Scientist: The binder covers a mostly helical surface of an HPt domain-containing protein from Tessaracoccus, where hydrophobic side chains lie among charged ones.

The target is: MRASFSGGETADIDQFVAERRERVATTAISELRAAEAAELPALLHRLAGKLDSFGLPMAGEAVRELLGDLPGEASELSRRAHRIAALLSSEVAS

The starting minibinder is: SISLEEIAKAVERIIEKVEEFLKSVIEAHEEEDEDEVGEEDEERYERYVYFLRLAIFVLKTLLRRIKRGEADEEFVRDMMELVTLILKKAAKVA

This is the structural model for those sequences.
Amino acid sequence: MRASFSGGETADIDQFVAERRERVATTAISELRAAEAAELPALLHRLAGKLDSFGLPMAGEAVRELLGDLPGEASELSRRAHRIAALLSSEVAS
Amino acid sequence: SISLEEIAKAVERIIEKVEEFLKSVIEAHEEEDEDEVGEEDEERYERYVYFLRLAIFVLKTLLRRIKRGEADEEFVRDMMELVTLILKKAAKVA
Repeated sequence: MRASFSGGETADIDQFVAERRERVATTAISELRAAEAAELPALLHRLAGKLDSFGLPMAGEAVRELLGDLPGEASELSRRAHRIAALLSSEVAS
Repeated sequence: SISLEEIAKAVERIIEKVEEFLKSVIEAHEEEDEDEVGEEDEERYERYVYFLRLAIFVLKTLLRRIKRGEADEEFVRDMMELVTLILKKAAKVA
């Protein structure tokens, strides 16, 4: 039988992750929408770790997929980055 | 100003220290008489080990991201704050 005193021991950790999840998502959406194609390789590399680490794995996988497809046409890369931002908006709301 | 390479080396050293400490905790527990260890003491041990392993996991994740160029200073700060929170939880259980 687990002691009730140890119940909720991860709550502080969960709250920390939830708060960072929201901040990471909001910042990433803005960055993805504003980024020019030349900025994307560096941005996507930076985001891959953050998204996975703070509970946004669907967006994280989409970022890694786009990274694996670089280089590419600037307009197509920008459209895919905007699609990731939309995915991220949906994922963070869930 | 500390470079990400210097941070990676520091993180490696921290991982080594926490892993050595975890090993000593496990070895000390294995030297105890299982018949005399109460259920509450066993649960406390399991949670202690859980938090130490979680801290090591977060540190290794951070190290991997730094080495892959997928980390910036904000990410490092957030991940180290998380490690600190986890280790504080472990200390409260002990």

How do they meet?

Colleague: Binder helix 3 runs across the target's I13, F16 and F54, with salt bridges alongside, while helix 2 and the following loop contact the flanks. All structures and binding effects here are computed, with none measured. Each candidate is compared with the parent, the best design so far.

Scientist: What does E81W+L85Q do?

Colleague: It is predicted to be very harmful, leaving no reliable pose. In helix 3, E81 pairs with target R20 and touches F16, while L85 lies against D12, I13 and F16. Losing a charge pair and hydrophobic cover together could explain it.

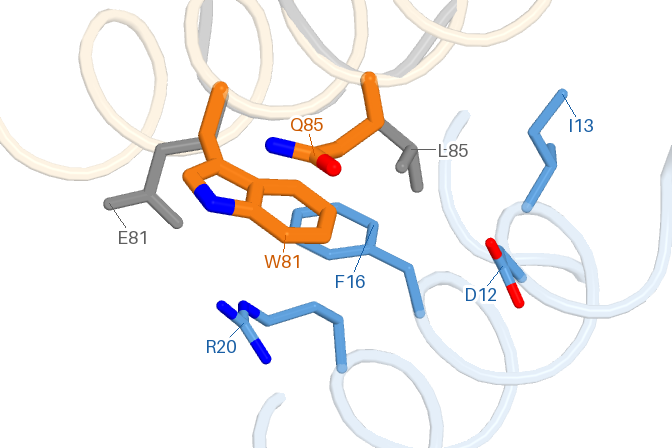
E81W+L85Q is laid onto the parent's pose near target D12, I13, F16 and R20, with old side chains gray, new ones orange and target residues blue. Throughout, dashed lines are the polar contacts of just the one model drawn; the text goes by what most predictions agree on, which may be fewer bonds.

Scientist: And R47F+F75W?

Colleague: The pair comes out harmless, with no gain predicted. In helix 2, position 47 trades its salt bridge to target E9 for packing against F5 and E9. In helix 3, W75 hydrogen-bonds to S53 but gives up the phenylalanine's contacts with G49 and F54. Gains and losses may cancel.

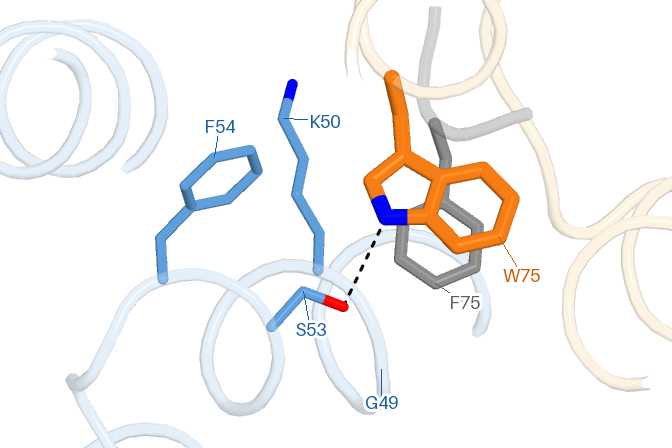
F75W is shown with target G49, K50, S53 and F54.

Scientist: What about F57K+F75Y?

Colleague: This is predicted to be helpful and becomes the parent. Position 57 in helix 2 has no stable target contact either way. Y75 hydrogen-bonds to S53 and, unlike tryptophan, stays against F54. That combination plausibly suits the site, though K57 could contribute indirectly.

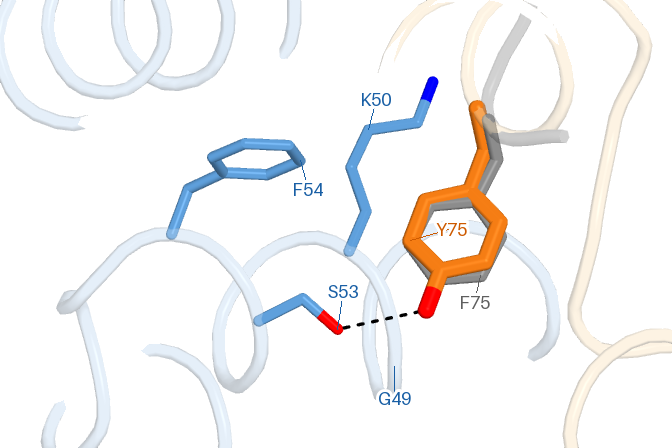
F75Y is shown with target G49, K50, S53 and F54.

Scientist: How does R47G+E70P fare?

Colleague: The prediction is neutral. G47 loses the salt bridge to target E9 and only grazes F5, while P70 in the loop rests against R46 as well as H45. The arginine's charge pair looks dispensable.

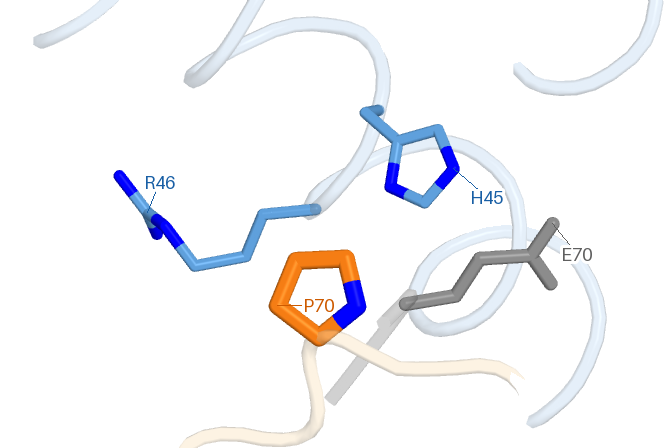
E70P is shown with target H45 and R46.

Scientist: And F51L+E74F?

Colleague: Severe harm is predicted, and no dependable pose emerges. F51 in helix 2 lies against target E9 and I13, and E74 in helix 3 pairs with K50. The candidate shrinks a hydrophobic side chain and removes an acid, and either could be responsible.

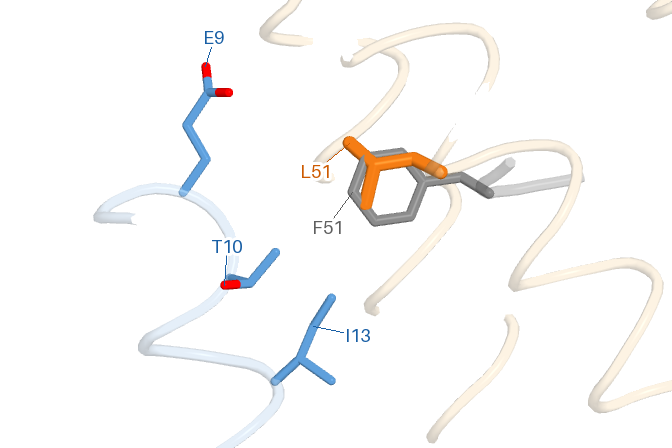
F51L is shown with target E9, T10 and I13.

Scientist: What happens with E43Y+R65W?

Colleague: These helix 2 mutations are predicted to be helpful, and both carry forward. Y43 reaches target F5, where glutamate had no lasting contact. W65 gives up the salt bridge to D52 and lies over A48 and G49, small residues that probably leave room for a flat ring. Binder E70 also gains a hydrogen bond to H45. Neither mutation can be credited alone.

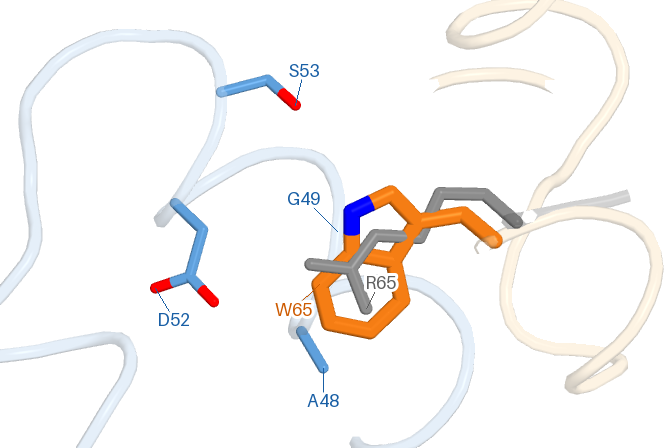
R65W is shown with target A48, G49, D52 and S53.

Scientist: What of L4P+E46D?

Colleague: Predicted binding is essentially unchanged. Position 4 in helix 1 makes no regular target contact, and either acid at 46 in helix 2 merely brushes F5. Proline can disrupt helices but is often tolerated near their start.

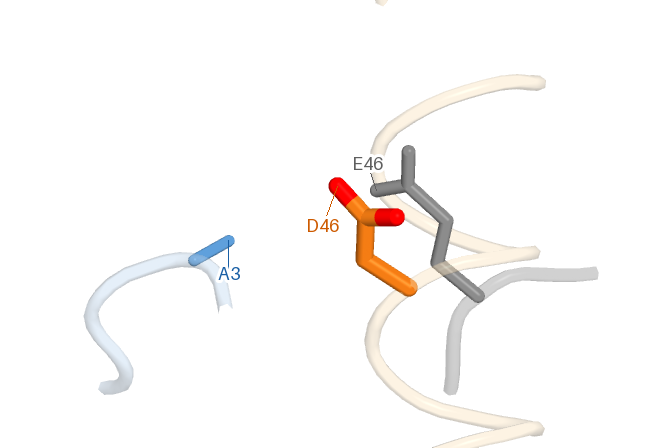
E46D is shown with target A3.

Scientist: And E81V+L85Q?

Colleague: That is predicted to be strongly harmful. Both new side chains touch target F16, but V81 cannot pair with R20, and Q85 loses D12 and I13. Binder F51 also leaves I13, so exposure of that hydrophobic side chain may be part of the cost.

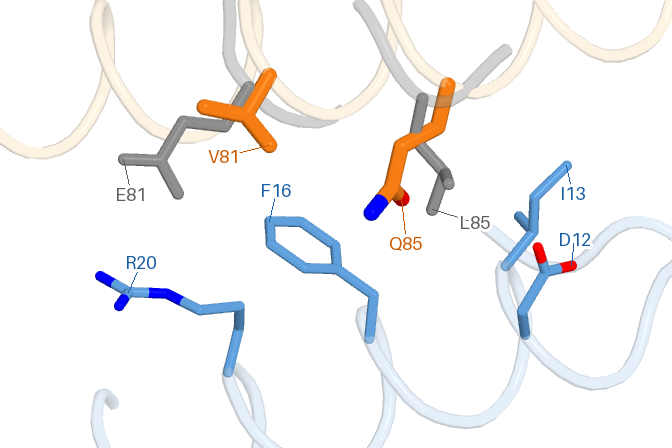
E81V+L85Q is shown with target D12, I13, F16 and R20.

Scientist: What does F51E+T61S do?

Colleague: It too is very harmful in the prediction. In helix 2, E51 abandons the ring's contacts with target T10 and I13, and S61 loses a faint touch on S53. Binder R47's packing on F5 and E9 also goes. I suspect mainly E51, since an acid is a poor partner for I13 and sits near the acidic E9.

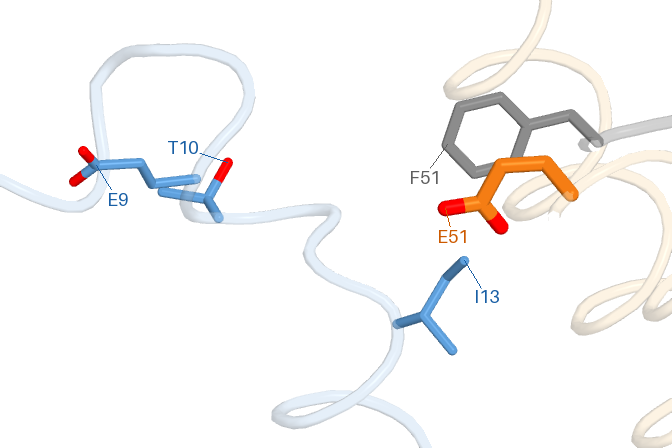
F51E is shown with target E9, T10 and I13.

Scientist: How about T61K+M79Y?

Colleague: The computed effect is markedly harmful. K61, like threonine, hardly reaches target S53. Y79 in helix 3 keeps methionine's contacts with S53 and F54 and adds a hydrogen bond to S53, but binder Y75 loses F54. The rigid ring may crowd its neighbour, though the contacts don't fully explain so large a drop.

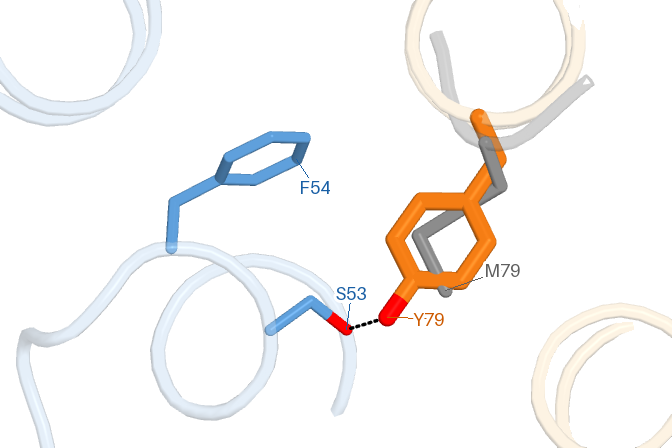
M79Y is shown with target S53 and F54.

Scientist: And Y43R+E70S?

Colleague: Together they are predicted to be harmless, and the parent stays. R43 loses target F5, while S70 still hydrogen-bonds to H45 without packing against it. Unless serine compensates, Y43's contact seems to be a modest contribution.

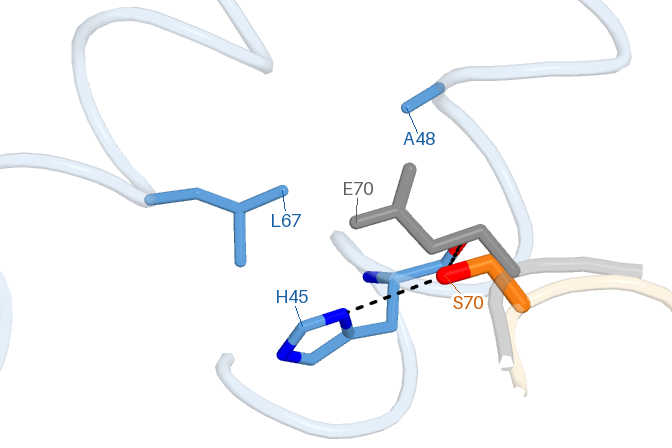
E70S is shown with target H45, A48 and L67.

Scientist: What about E70Q+D78Q?

Colleague: Expect this to be very harmful. Q70 touches target H45 and A48 and forms a backbone hydrogen bond with G49. In helix 3, Q78 keeps F54 but loses aspartate's salt bridges to R20 and R23. Since position 70 tolerates proline and serine, the missing charge at 78 is the likelier cause.

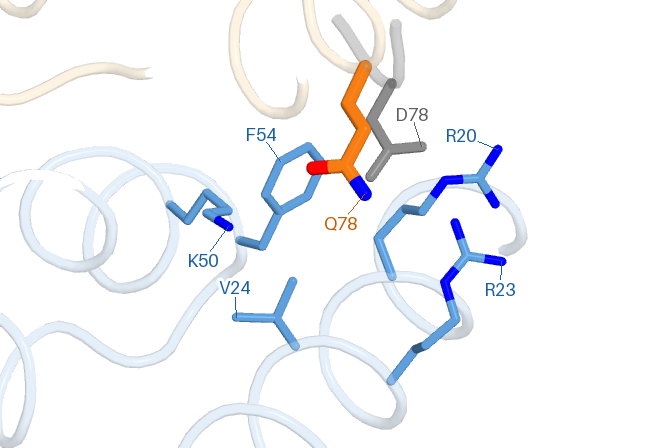
D78Q is shown with target R20, R23, V24, K50 and F54.

Scientist: And E81Q+L85E?

Colleague: This is predicted to be severely harmful, with no trustworthy pose. Q81 lacks the charge that pairs with target R20, and E85 would put an acid beside D12 and the hydrophobic I13 and F16. Moving the charge along the helix apparently cannot substitute for the original arrangement.

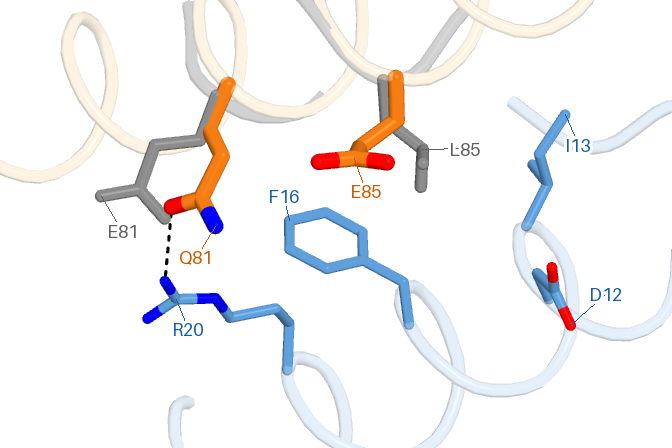
E81Q+L85E is shown with target D12, I13, F16 and R20.

Scientist: How does Y50W+E74I turn out?

Colleague: It is harmful by prediction, though less drastically. In helix 2, W50 extends tyrosine's contact with target F5 to A3 and T10. I74 loses the salt bridges to R23 and K50 and finds no replacement. The extra packing probably fails to repay that loss.

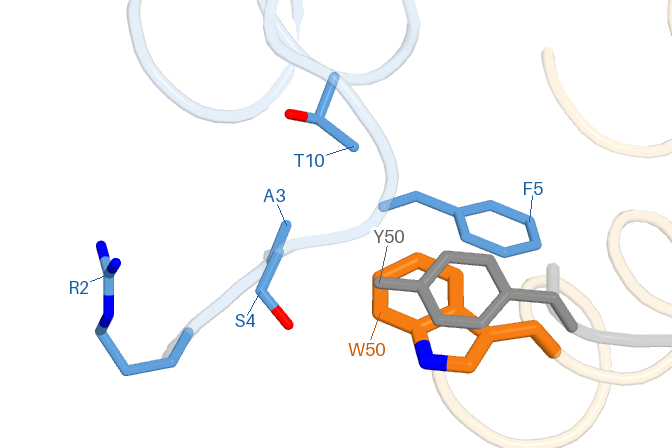
Y50W is shown with target R2, A3, S4, F5 and T10.

Scientist: What about L82M+L85A?

Colleague: The predicted harm is large, and the pose becomes uncertain. Both helix 3 leucines lie against target F16, with L85 also covering D12 and I13. The replacements are nonpolar, so size and shape seem to matter too: alanine is short and methionine more flexible.

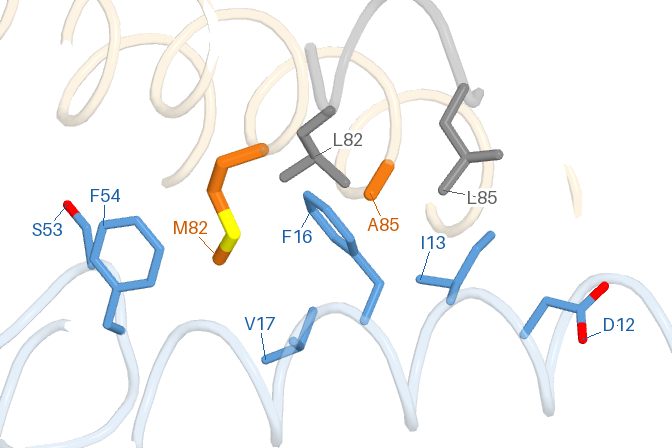
L82M+L85A is shown with target D12, I13, F16, V17, S53 and F54.

Scientist: And Y50F+K89L?

Colleague: No real change is predicted. F50 leaves target F5 and just skims T10. Late in helix 3, L89 exchanges lysine's salt bridge to D12 and hydrogen bond to the E9 backbone for packing against I13, perhaps an even trade.

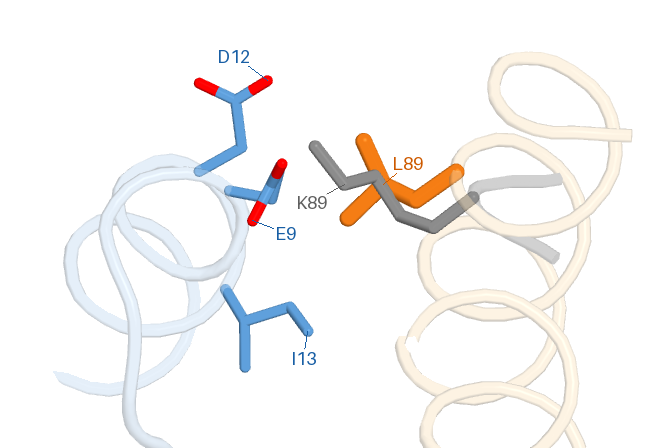
K89L is shown with target E9, D12 and I13.

Scientist: What does G69N+M79E do?

Colleague: It is predicted to be highly harmful, yielding no convincing pose. G69 in the loop has no persistent target contact, whereas M79 sits against S53 and F54. Burying an acid there would be costly, although replacing glycine might also strain the loop.

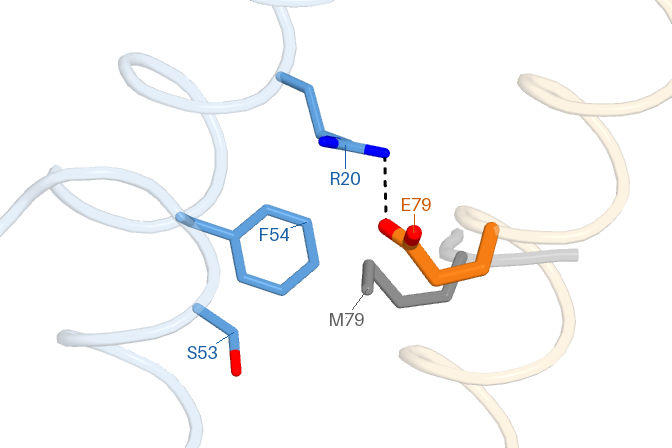
M79E is shown with target R20, S53 and F54.

Scientist: And R47L+E70S?

Colleague: The prediction is helpful, making this the new parent. L47 keeps the packing against target F5 and E9 without the salt bridge. S70 loses the hydrogen bond to H45 and only brushes H45 and R46. E70S brought no gain alongside Y43R, which hints at leucine, perhaps because it favors a helix and fits beside F5. Phenylalanine made similar contacts in a neutral candidate, however, so contacts alone don't explain the gain.

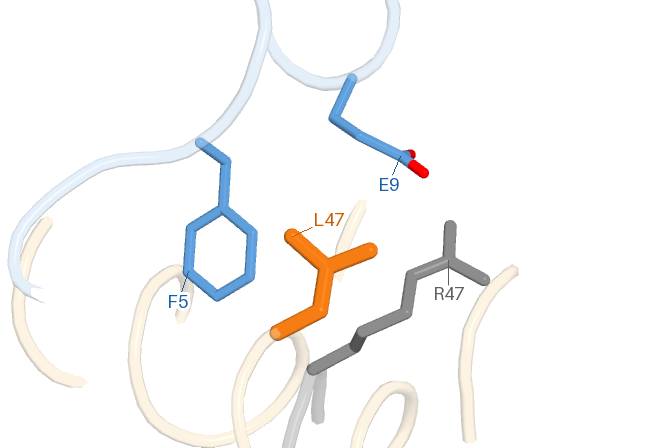
R47L is shown with target F5 and E9.

Scientist: What about D35G+L54R?

Colleague: This is predicted to be harmless but no better. Loop position 35 has no sustained target contact either way. In helix 2, L54 grazes I13, and arginine touches T10, I13 and D14 just as lightly, probably too little to matter.

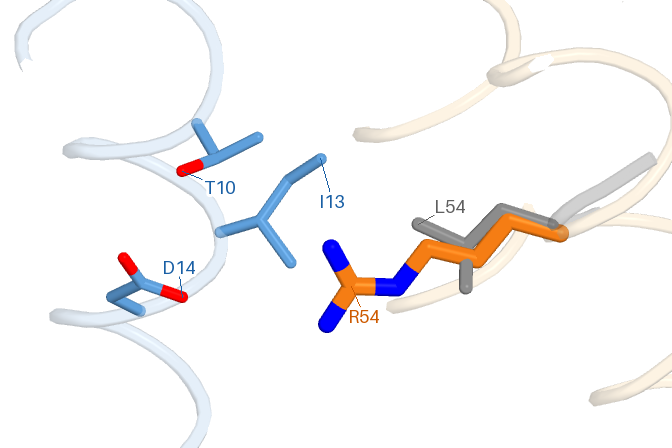
L54R is shown with target T10, I13 and D14.

Scientist: Which design is best overall?

Colleague: The one carrying E43Y+L47's parent mutation R47L, together with F57K+R65W+E70S+F75Y. It is predicted to be far better than the start, with a confidently modelled interface.

Its sequence is: SISLEEIAKAVERIIEKVEEFLKSVIEAHEEEDEDEVGEEDEYRYELYVYFLRLAIKVLKTLLRWIKRGSADEEYVRDMMELVTLILKKAAKVA

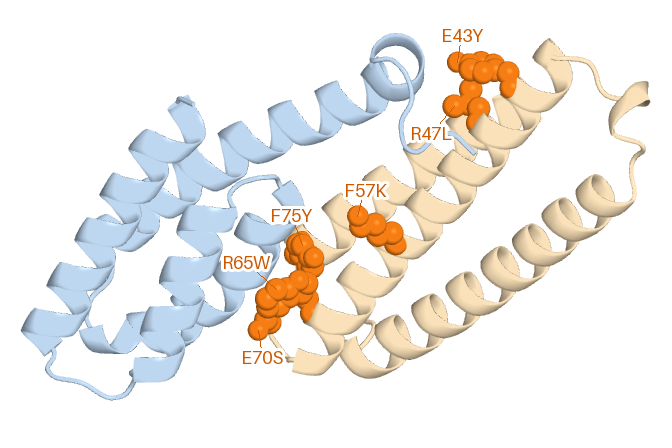
The final complex shows the target in pale blue and the binder in pale orange, with side chains that differ from the start as orange spheres.

Scientist: So what does this target want from a binder?

Colleague: The predictions favor a hydrophobic centre, with binder F51, L82, L85 and I86 covering target I13 and F16, and M79 against F54. Beside it they favor acids: binder E74, D78 and E81 facing the target's R20, R23 and K50. Tyrosine at 75 combines packing with a hydrogen bond to S53, and the flanks suit tryptophan at 65 over A48 and G49 and leucine at 47 beside F5. Because the mutations come in pairs, these individual roles remain inferences.

The predictions argue against removing those acids, putting polar or smaller side chains at 51 or 85, and placing an acid or a bulky ring at 79. Salt bridges at the edges, from binder positions 47, 65 and 89, appear replaceable by nonpolar contact.